Researcher: The target is a thioesterase from Thermoprotei, and the site spans two helices, a strand and neighbouring loops. The starting design is an 81-residue minibinder.

Target sequence: MNNYLRTEPLFNFVGLEFLEISDGFVRARFPYKREILRRGGMVHGGVIMTVIDTVLGTAVMTINDGVDQYTAELKVHFLEPLINGPFTVDGKVIRAGRYLAVAEAQVYDANNRLCALGVGTWFMVKNRNKQVSGGNDHGSS

Starting binder: SLTAAEKLKAALKKIDDKDSSEKILSALEKYIKGAKSLKEYPKLYRDAKKKLKKNGASEEAIKKMREIIVKGINESMKKNQ

Computed backbone of the complex, before any changes:
């Protein structure tokens, strides 16, 4: 299954726009729009979590010298409803070792009110498949 | 066929001159348009930045590299409408 197609249309549907990418840091923005709201007129928590995961994952990738990574844990605190768009998401790697990175995110509304806080852990894959040329191991295609 | 990140990496191997920031940035601009996955953009970022620093690039050149990456991501997401 091709997860690329599912991810790209989702972020375009949300209206996600990247503003800055640097070492261990990403800033992005998305609008208030009808299609991403829950009942009550605020942005759906699942959308907020998805945006945070993408922003932090991108921030981790800027410092990951490995071949892949995946989210091991993500916790999000919803502090205020996201109503006054556009919303700014700041993501920063706060600590990185060889195999694990910890990153945090803040989501602000148009009035610079802190509306959500995220913290997560990413596992950084340094070798996807190990091959031993002197052994009887099979290569992957 | 090679990904945009793989193509950039191959092109960067051929650039070994000091003060080669313009060549590195031009290669980034050329190959970033072919990126097909969000995962490629941080890889393009790391490889371009590493090469720029190895070749003595200024902070201004690194800032331009970041701007190219941001523009590329945003344009790619718009194309998928």
């Amino acid at each position: 299954m091709n997860n690329y197609l599912r991810t790209e249309p989702l972020f375009n549907f949300v209206g996600l726009e990247f503003l800055e990418i640097s070492d261990g840091f990403v800033r992005a923005r998305f609008p208030y729009k009808r299609e991403i709201l829950r009942r009550g007129g605020m942005v759906h928590g699942g959308v907020i979590m998805t945006v945070i995961d993408t922003v932090l994952g991108t921030a981790v990738m800027t410092i990951n010298d490995g071949v892949d990574q995946y989210t091991a844990e993500l916790k999000v605190h919803f502090l205020e409803p996201l109503i006054n768009g556009p919303f700014t998401v700041d993501g920063k790697v706060i600590r990185a070792g060889r195999y694990l990175a910890v990153a945090e995110a803040q989501v602000y509304d148009a009035n610079n009110r802190l509306c959500a806080l995220g913290v997560g852990t990413w596992f950084m894959v340094k070798n996807r498949n190990k091959q031993v040329s002197g052994g009887n191991d099979h290569g992957s295609s | 066929s090679l990904t945009a990140a793989e193509k950039l990496k191959a092109a960067l191997k051929k650039i070994d001159d000091k003060d080669s920031s313009e060549k590195i940035l031009s290669a980034l601009e050329k190959y970033i348009k072919g990126a097909k996955s969000l995962k490629e953009y941080p890889k393009l970022y790391r490889d371009a930045k590493k090469k720029l620093k190895k070749n003595g690039a200024s902070e201004e050149a690194i800032k331009k590299m970041r701007e190219i990456i941001v523009k590329g991501i945003n344009e790619s997401m718009k194309k998928n409408q």

How do they meet?

Modeller: The structures and binding effects are all computed, not measured, and may be mistaken. The binder's third helix lies against target Thr58, Met61 and Thr62 and reaches Asp23, while its fourth follows the target strand from Glu17 to Ser22.

Researcher: Would Lys39Pro, in the binder's third helix, make it stronger or weaker?

Modeller: Neither; predicted binding is comparable, so Lys39 stays. Proline gives up a salt bridge with target Asp68 and most of the contact with Met61, while binder Ile69 picks up target Ile21. That salt bridge appears dispensable.

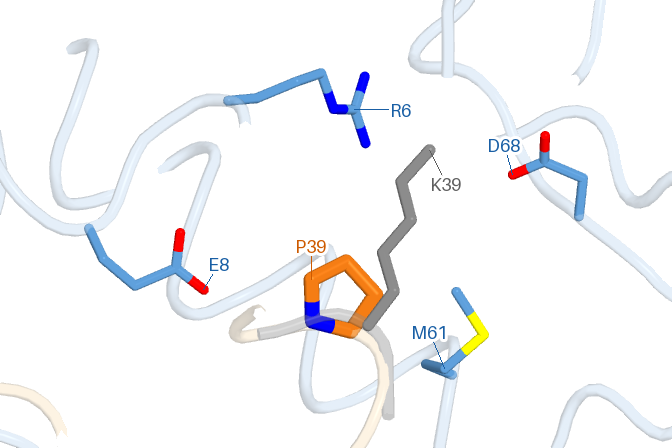
Lys39Pro near target Met61 and Asp68, with the old side chain gray, the new one orange and target residues blue. These views use one predicted model apiece and draw its polar contacts as dashes; the text goes by what most predictions agree on, which may be fewer bonds.

Researcher: Does Asn74His, in the fourth helix, gain or lose affinity?

Modeller: It loses a great deal of predicted affinity. Asn74 rests against target Glu17 and Phe18 and hydrogen-bonds to the Phe18 backbone. With histidine, the binder cannot be placed reliably. The ring probably cannot reproduce the small amide's fit against the strand.

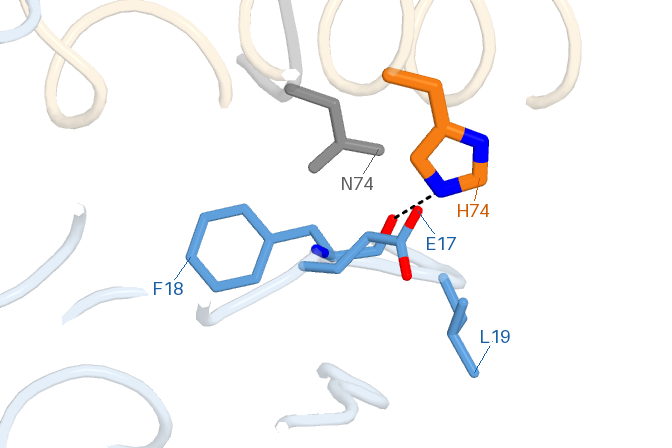
Asn74His beside target Glu17, Phe18 and Leu19.

Researcher: Gain, loss or no change from Val70Tyr, one turn earlier?

Modeller: A large predicted loss. Tyrosine touches target Leu19, Glu20 and Ile21, as valine does. Binder Met77 gains contacts, but Lys39 loses target Met61 and Pro42 loses target Thr58. The bulky ring may lever the third helix away.

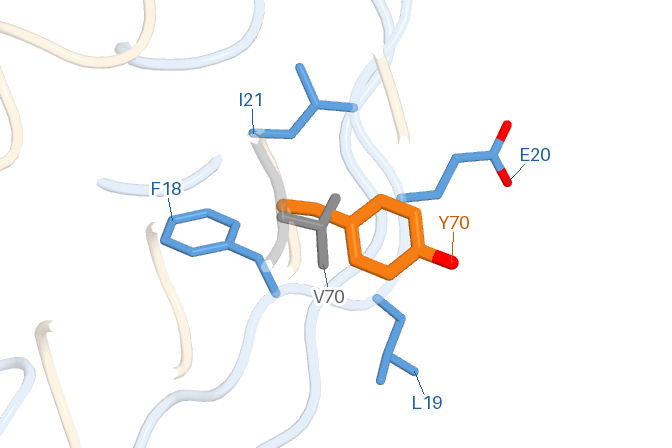
Val70Tyr with target Phe18 through Ile21.

Researcher: I need something at least as good as the best design so far. Does Lys49Arg with Val70Thr clear that bar?

Modeller: No, it is predicted to fall far short. In the third helix, Arg49 keeps the salt bridge with target Asp23 and adds a hydrogen bond to the target's Thr62 backbone. Thr70 meets target Phe18 and Leu19 but leaves Glu20 and Ile21. A hydroxyl may suit this greasy patch poorly, though either mutation could be responsible.

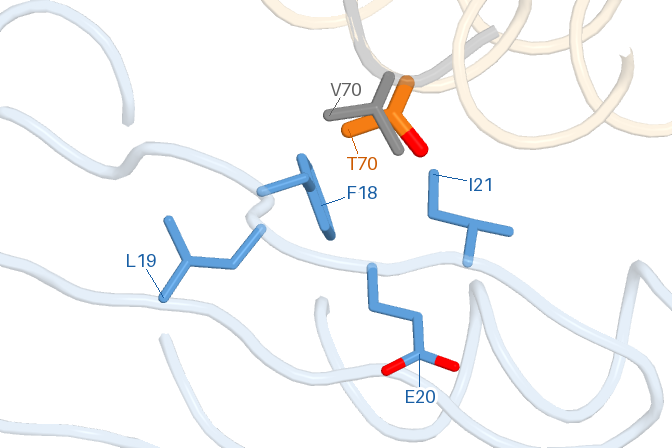
Val70Thr alongside target Phe18 through Ile21.

Researcher: Would Asp47Leu with Val70Ile give a stronger or weaker binder?

Modeller: Stronger, by prediction, and both mutations carry forward. Ile70 retains valine's contacts and adds target Phe18, while binder Ile69 and Met77 gain target Ile21 and Leu16, respectively. Position 47, in the third helix, has no consistent target contact before or after. Extra nonpolar packing is a plausible reason, but this pair doesn't separate the contributions.

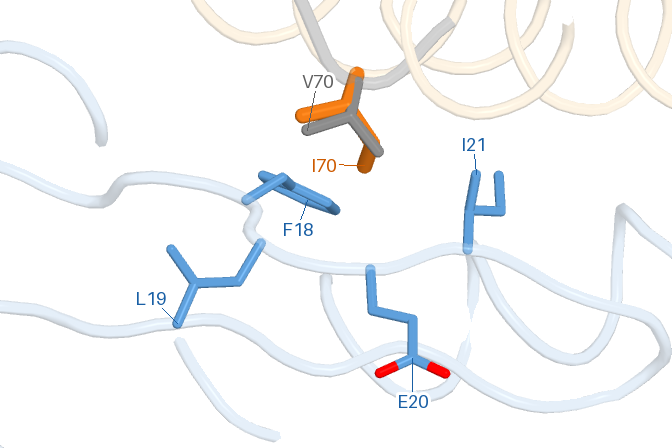
Val70Ile next to target Phe18 through Ile21.

Researcher: Tell me whether Ser37His with Lys78Ser gains or loses affinity.

Modeller: Neither; modelled affinity is about the same, and neither is kept. Loop position 37 only grazes target Glu8, and fourth-helix position 78 only grazes target Asn12, with old or new side chains. Both seem peripheral.

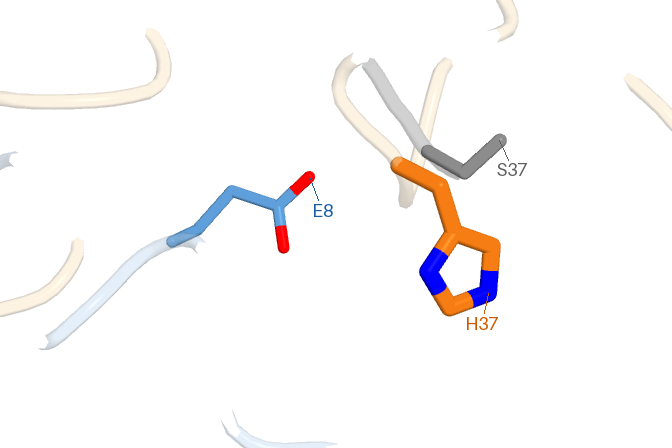
Ser37His near target Glu8.

Researcher: Gain, loss or no change from Arg46Leu, in the third helix?

Modeller: A predicted loss. Arginine hydrogen-bonds to the backbone of target Met61 and Asn64 and lies along Thr62, Ile63 and Asn64. Leucine touches only target Asp65. Its side chain cannot donate hydrogen bonds to backbone carbonyls, which likely explains the cost.

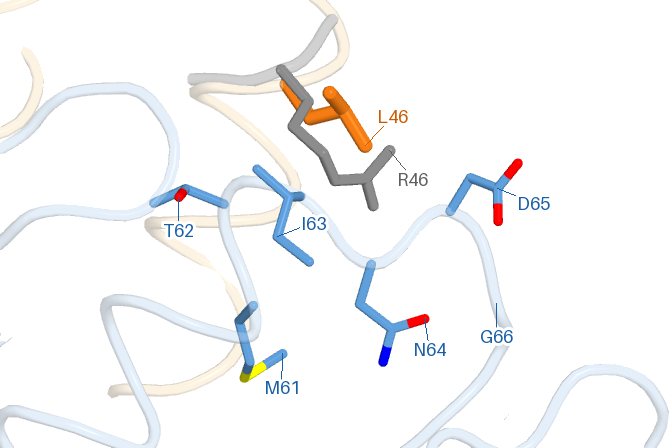
Arg46Leu with target Met61 through Gly66.

Researcher: Does Ile70Trp with Met77Arg at least match the best design so far?

Modeller: No, it falls far short in the prediction. Ile70 covers target Phe18 through Ile21, and Met77, also in the fourth helix, meets target Leu16 and Phe18. The variant has no dependable bound arrangement. Excess bulk at 70, charge against a nonpolar surface at 77, or both could be the cause.

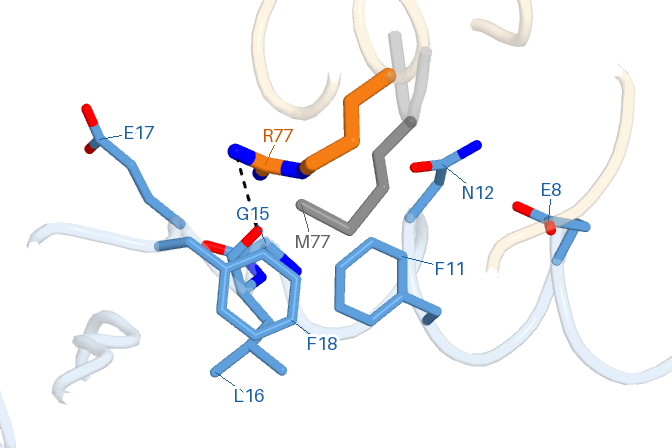
Met77Arg among target Phe11, Leu16 and Phe18.

Researcher: Would you call Ile69Thr, in the fourth helix, stronger or weaker?

Modeller: Weaker, as modelled. Both side chains touch target Ile21, so the contacts alone don't explain it. The smaller, more polar threonine may bury that residue less well or support the helix less well.

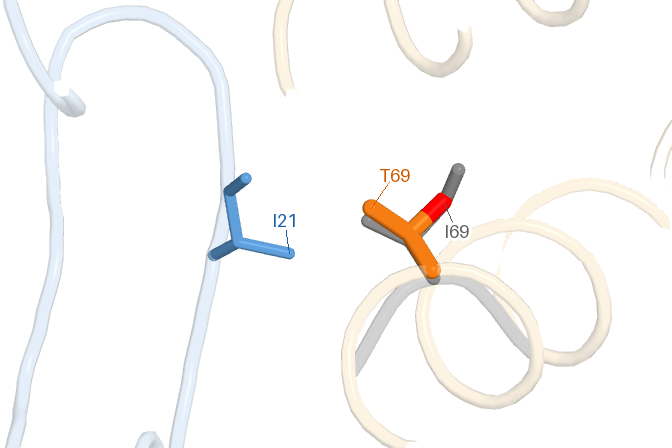
Ile69Thr beside target Ile21.

Researcher: Does Ile69Asn with Ile70Leu gain or lose affinity?

Modeller: It is expected to lose heavily. The two isoleucines cover target Phe18 through Ile21, whereas the variant's placement is too uncertain to assign contacts. Asparagine adds polarity and leucine moves the side chain's branch point; either might spoil the fit.

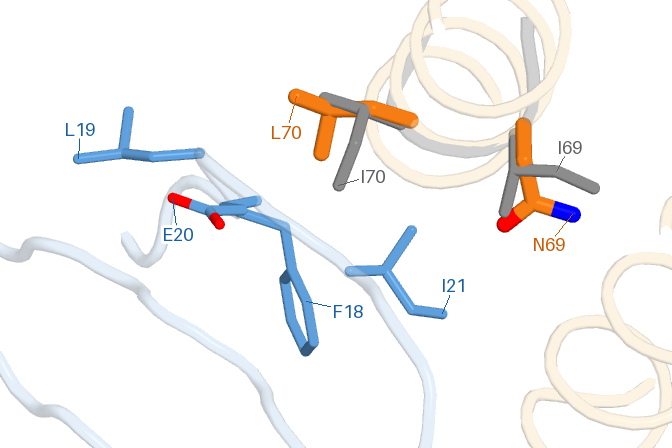
Ile69Asn and Ile70Leu, overlaid on the earlier design's pose, with target Phe18 through Ile21.

Researcher: Gain, loss or no change from Leu38Lys with Met77Val?

Modeller: A large computed loss. Leu38, in the third helix, sits against target Glu8 and hydrogen-bonds to it through its own backbone; lysine merely brushes Glu8 and Phe11. Val77 scarcely reaches target Leu16 and loses Phe18. Both mutations thin the packing at this end of the site, so both may contribute.

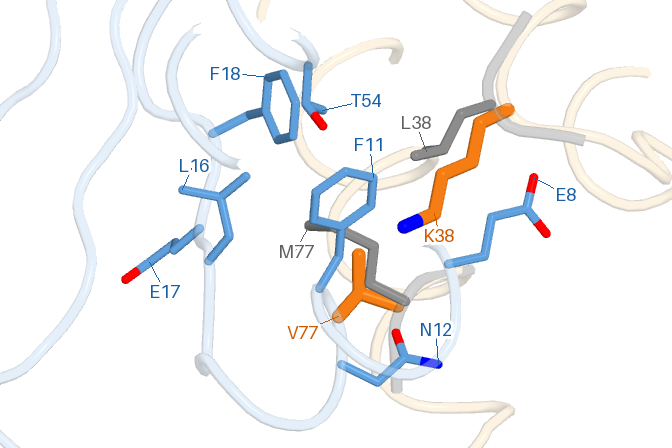
Leu38Lys and Met77Val around target Glu8, Phe11, Leu16 and Phe18.

Researcher: Is Pro42Met at least as good as the best design so far?

Modeller: Yes, it is predicted to surpass it, and Met42 is kept. From the third helix, methionine retains proline's contacts with target Thr58, Met61 and Thr62 and extends to Ile21. Binder Leu38 and Tyr45 gain packing, although Arg46, Ile69 and Ile70 lose some. The long, flexible side chain seems to fill the space between the target's helix and strand.

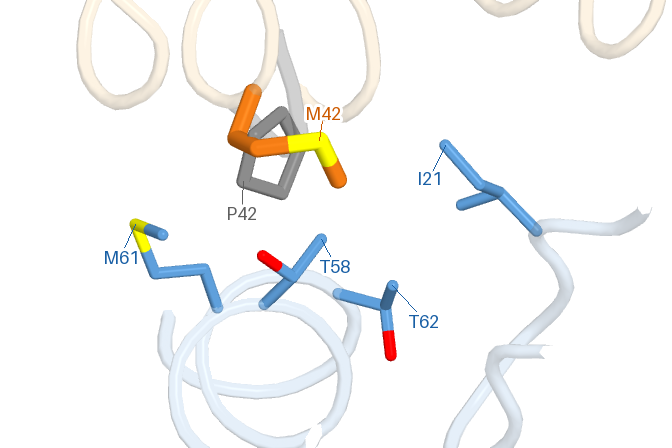
Pro42Met with target Ile21, Thr58, Met61 and Thr62.

Researcher: Would Lys39Arg with Met77Phe make a stronger or weaker binder?

Modeller: Neither; the prediction is comparable, so the pair is set aside. Arg39 keeps the salt bridge with target Asp68, trades Asn2 for Met61 and hydrogen-bonds to the Gln69 backbone. Phe77 adds target Glu8 and Leu16 to methionine's Phe11 and Phe18. More contacts need not mean better predicted binding.

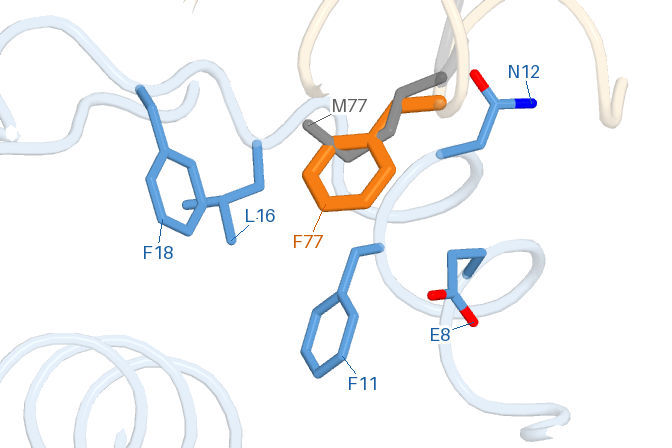
Met77Phe among target Glu8, Phe11, Leu16 and Phe18.

Researcher: Tell me whether Met42Leu with Ile69Met gains or loses affinity.

Modeller: Predicted affinity drops sharply. Leu42 still meets target Thr58, Met61 and Thr62 but misses Ile21, and position 69 loses its faint contact with that same residue. Binder Tyr45 also leaves target Ile21, and Ile70 leaves target Phe18. Leucine's shorter reach is a reasonable suspect, though Met69 may share the blame.

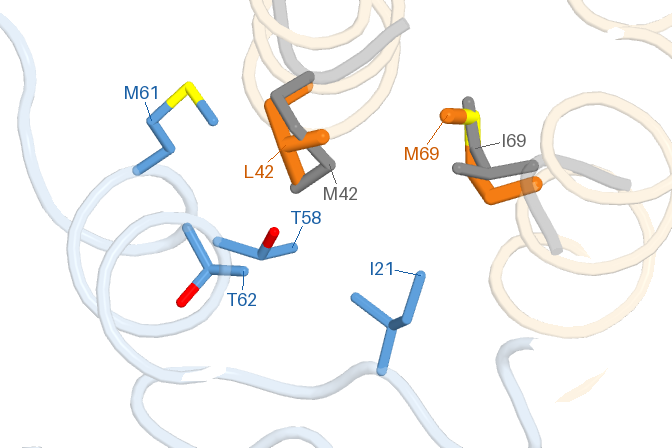
Met42Leu and Ile69Met near target Ile21, Thr58, Met61 and Thr62.

Researcher: Gain, loss or no change from Lys53Arg, in the third helix?

Modeller: No appreciable change is predicted, and Lys53 stays. Lysine forms a salt bridge with target Asp23, while arginine finds no lasting partner. Binder Tyr45 and Lys49 also engage that aspartate, perhaps making this bridge redundant.

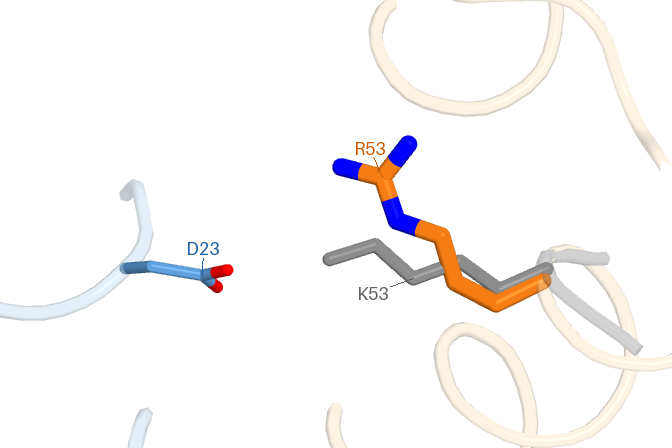
Lys53Arg near target Asp23.

Researcher: Does Lys39Arg with Ile70Val measure up to the best design so far?

Modeller: Yes, it matches it in the prediction, without replacing it. Arg39 preserves the salt bridge with target Asp68, leaves Asn2 and hydrogen-bonds to the Val67 backbone. Val70 touches target Phe18, Glu20 and Ile21, just as isoleucine now does. Both mutations conserve the side chain's character.

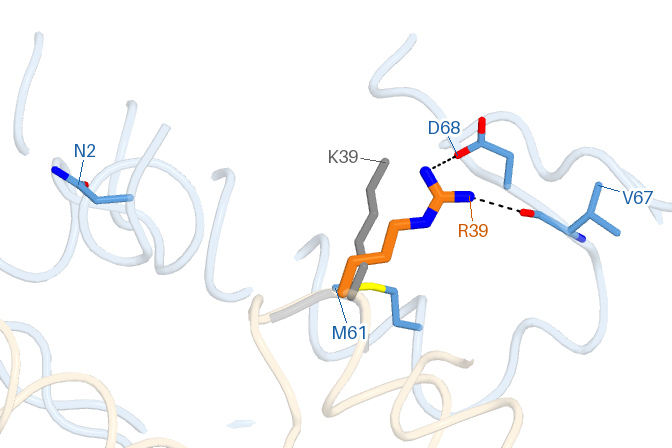
Lys39Arg with target Asn2, Met61, Val67 and Asp68.

Researcher: And Ile70Val alone: stronger or weaker?

Modeller: Neither; computed binding is comparable, so the design is unchanged. Either residue meets target Phe18, Glu20 and Ile21. In this background, isoleucine's extra carbon appears to add little.

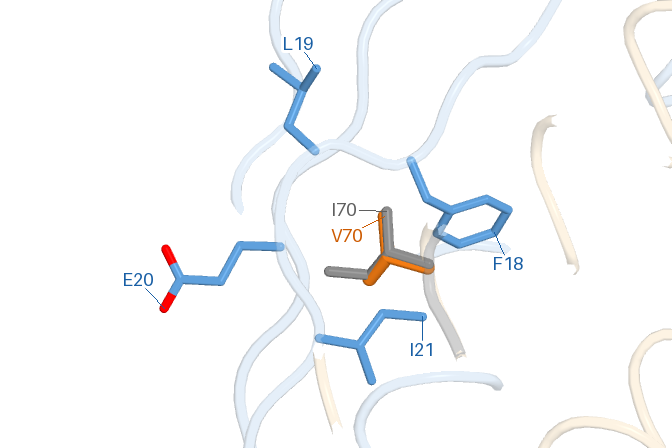
Ile70Val beside target Phe18 through Ile21.

Researcher: Does Arg66Gln with Ile70Val gain or lose affinity?

Modeller: It gains predicted affinity, and both are kept. In the fourth helix, Arg66 touches only target Ser22, whereas glutamine also lies against Ile21. Position 70 keeps its contacts. Since Ile70Val alone is neutral, the gain points to Gln66, whose shorter, uncharged side chain may settle more closely onto the strand.

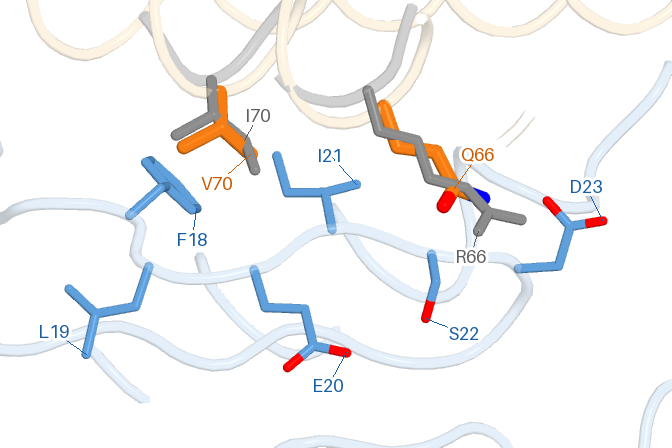
Arg66Gln and Ile70Val along target Phe18 through Asp23.

Researcher: Gain, loss or no change from Gln66Lys?

Modeller: A predicted loss, so Gln66 stays. Lysine keeps target Ser22 but loses Ile21, repeating arginine's pattern. This suggests that long, positively charged side chains suit the spot less well than a neutral amide.

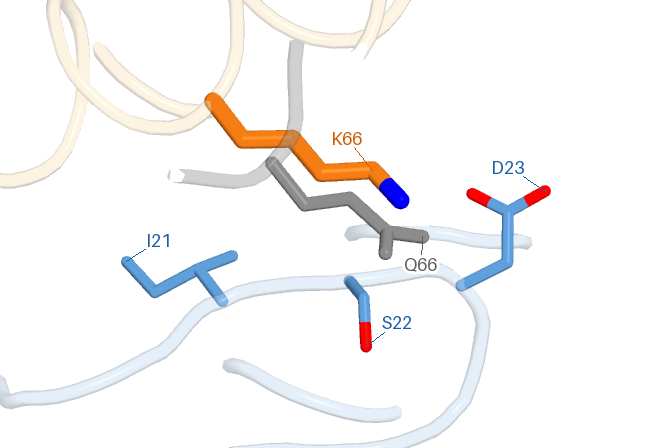
Gln66Lys near target Ile21, Ser22 and Asp23.

Researcher: Which design is best overall?

Modeller: The one carrying Pro42Met, Asp47Leu and Arg66Gln, with position 70 back at its original valine. It is predicted to bind far better than the start, and its interface is modelled with confidence.

Final binder: SLTAAEKLKAALKKIDDKDSSEKILSALEKYIKGAKSLKEYMKLYRLAKKKLKKNGASEEAIKKMQEIIVKGINESMKKNQ

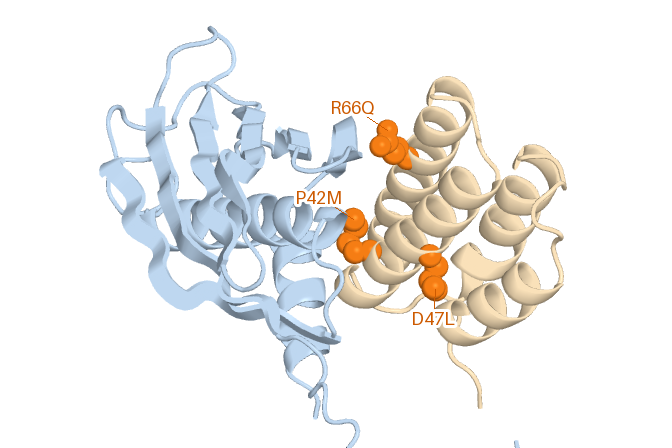
The final complex, with the target pale blue, the binder pale orange and the side chains changed by Pro42Met, Asp47Leu and Arg66Gln as orange spheres.

Researcher: What does this target want from a binder?

Modeller: The predictions favor closely fitted nonpolar packing, bordered by hydrogen bonds to the target's backbone. On the binder's third helix, they favor methionine at 42, spanning target Ile21, Thr58, Met61 and Thr62, and arginine at 46, bonding to the backbone of target Met61 and Asn64. Leu38 covers target Phe11, Phe18 and Met61. Tyr45 and Lys49 hold target Asp23, though no variant isolates their worth, or that of Leu47 away from the interface.

On the fourth helix, they favor neutral glutamine at 66, isoleucine at 69, a compact, beta-branched hydrophobic residue at 70, either valine or isoleucine, and asparagine at 74 for the target's Phe18 backbone. Ile73 and Met77 cover target Phe18, and phenylalanine at 77 is tolerated alongside Arg39. The salt bridges from binder positions 39 and 53 seem to matter little.

The predictions argue against tyrosine at 70, histidine at 74, leucine at 46, threonine at 69 and positive charge at 66. Less certainly, because those mutations come in pairs, they also discourage charge at 38 or 77, shorter side chains at 42 or 77, and threonine, leucine or tryptophan at 70.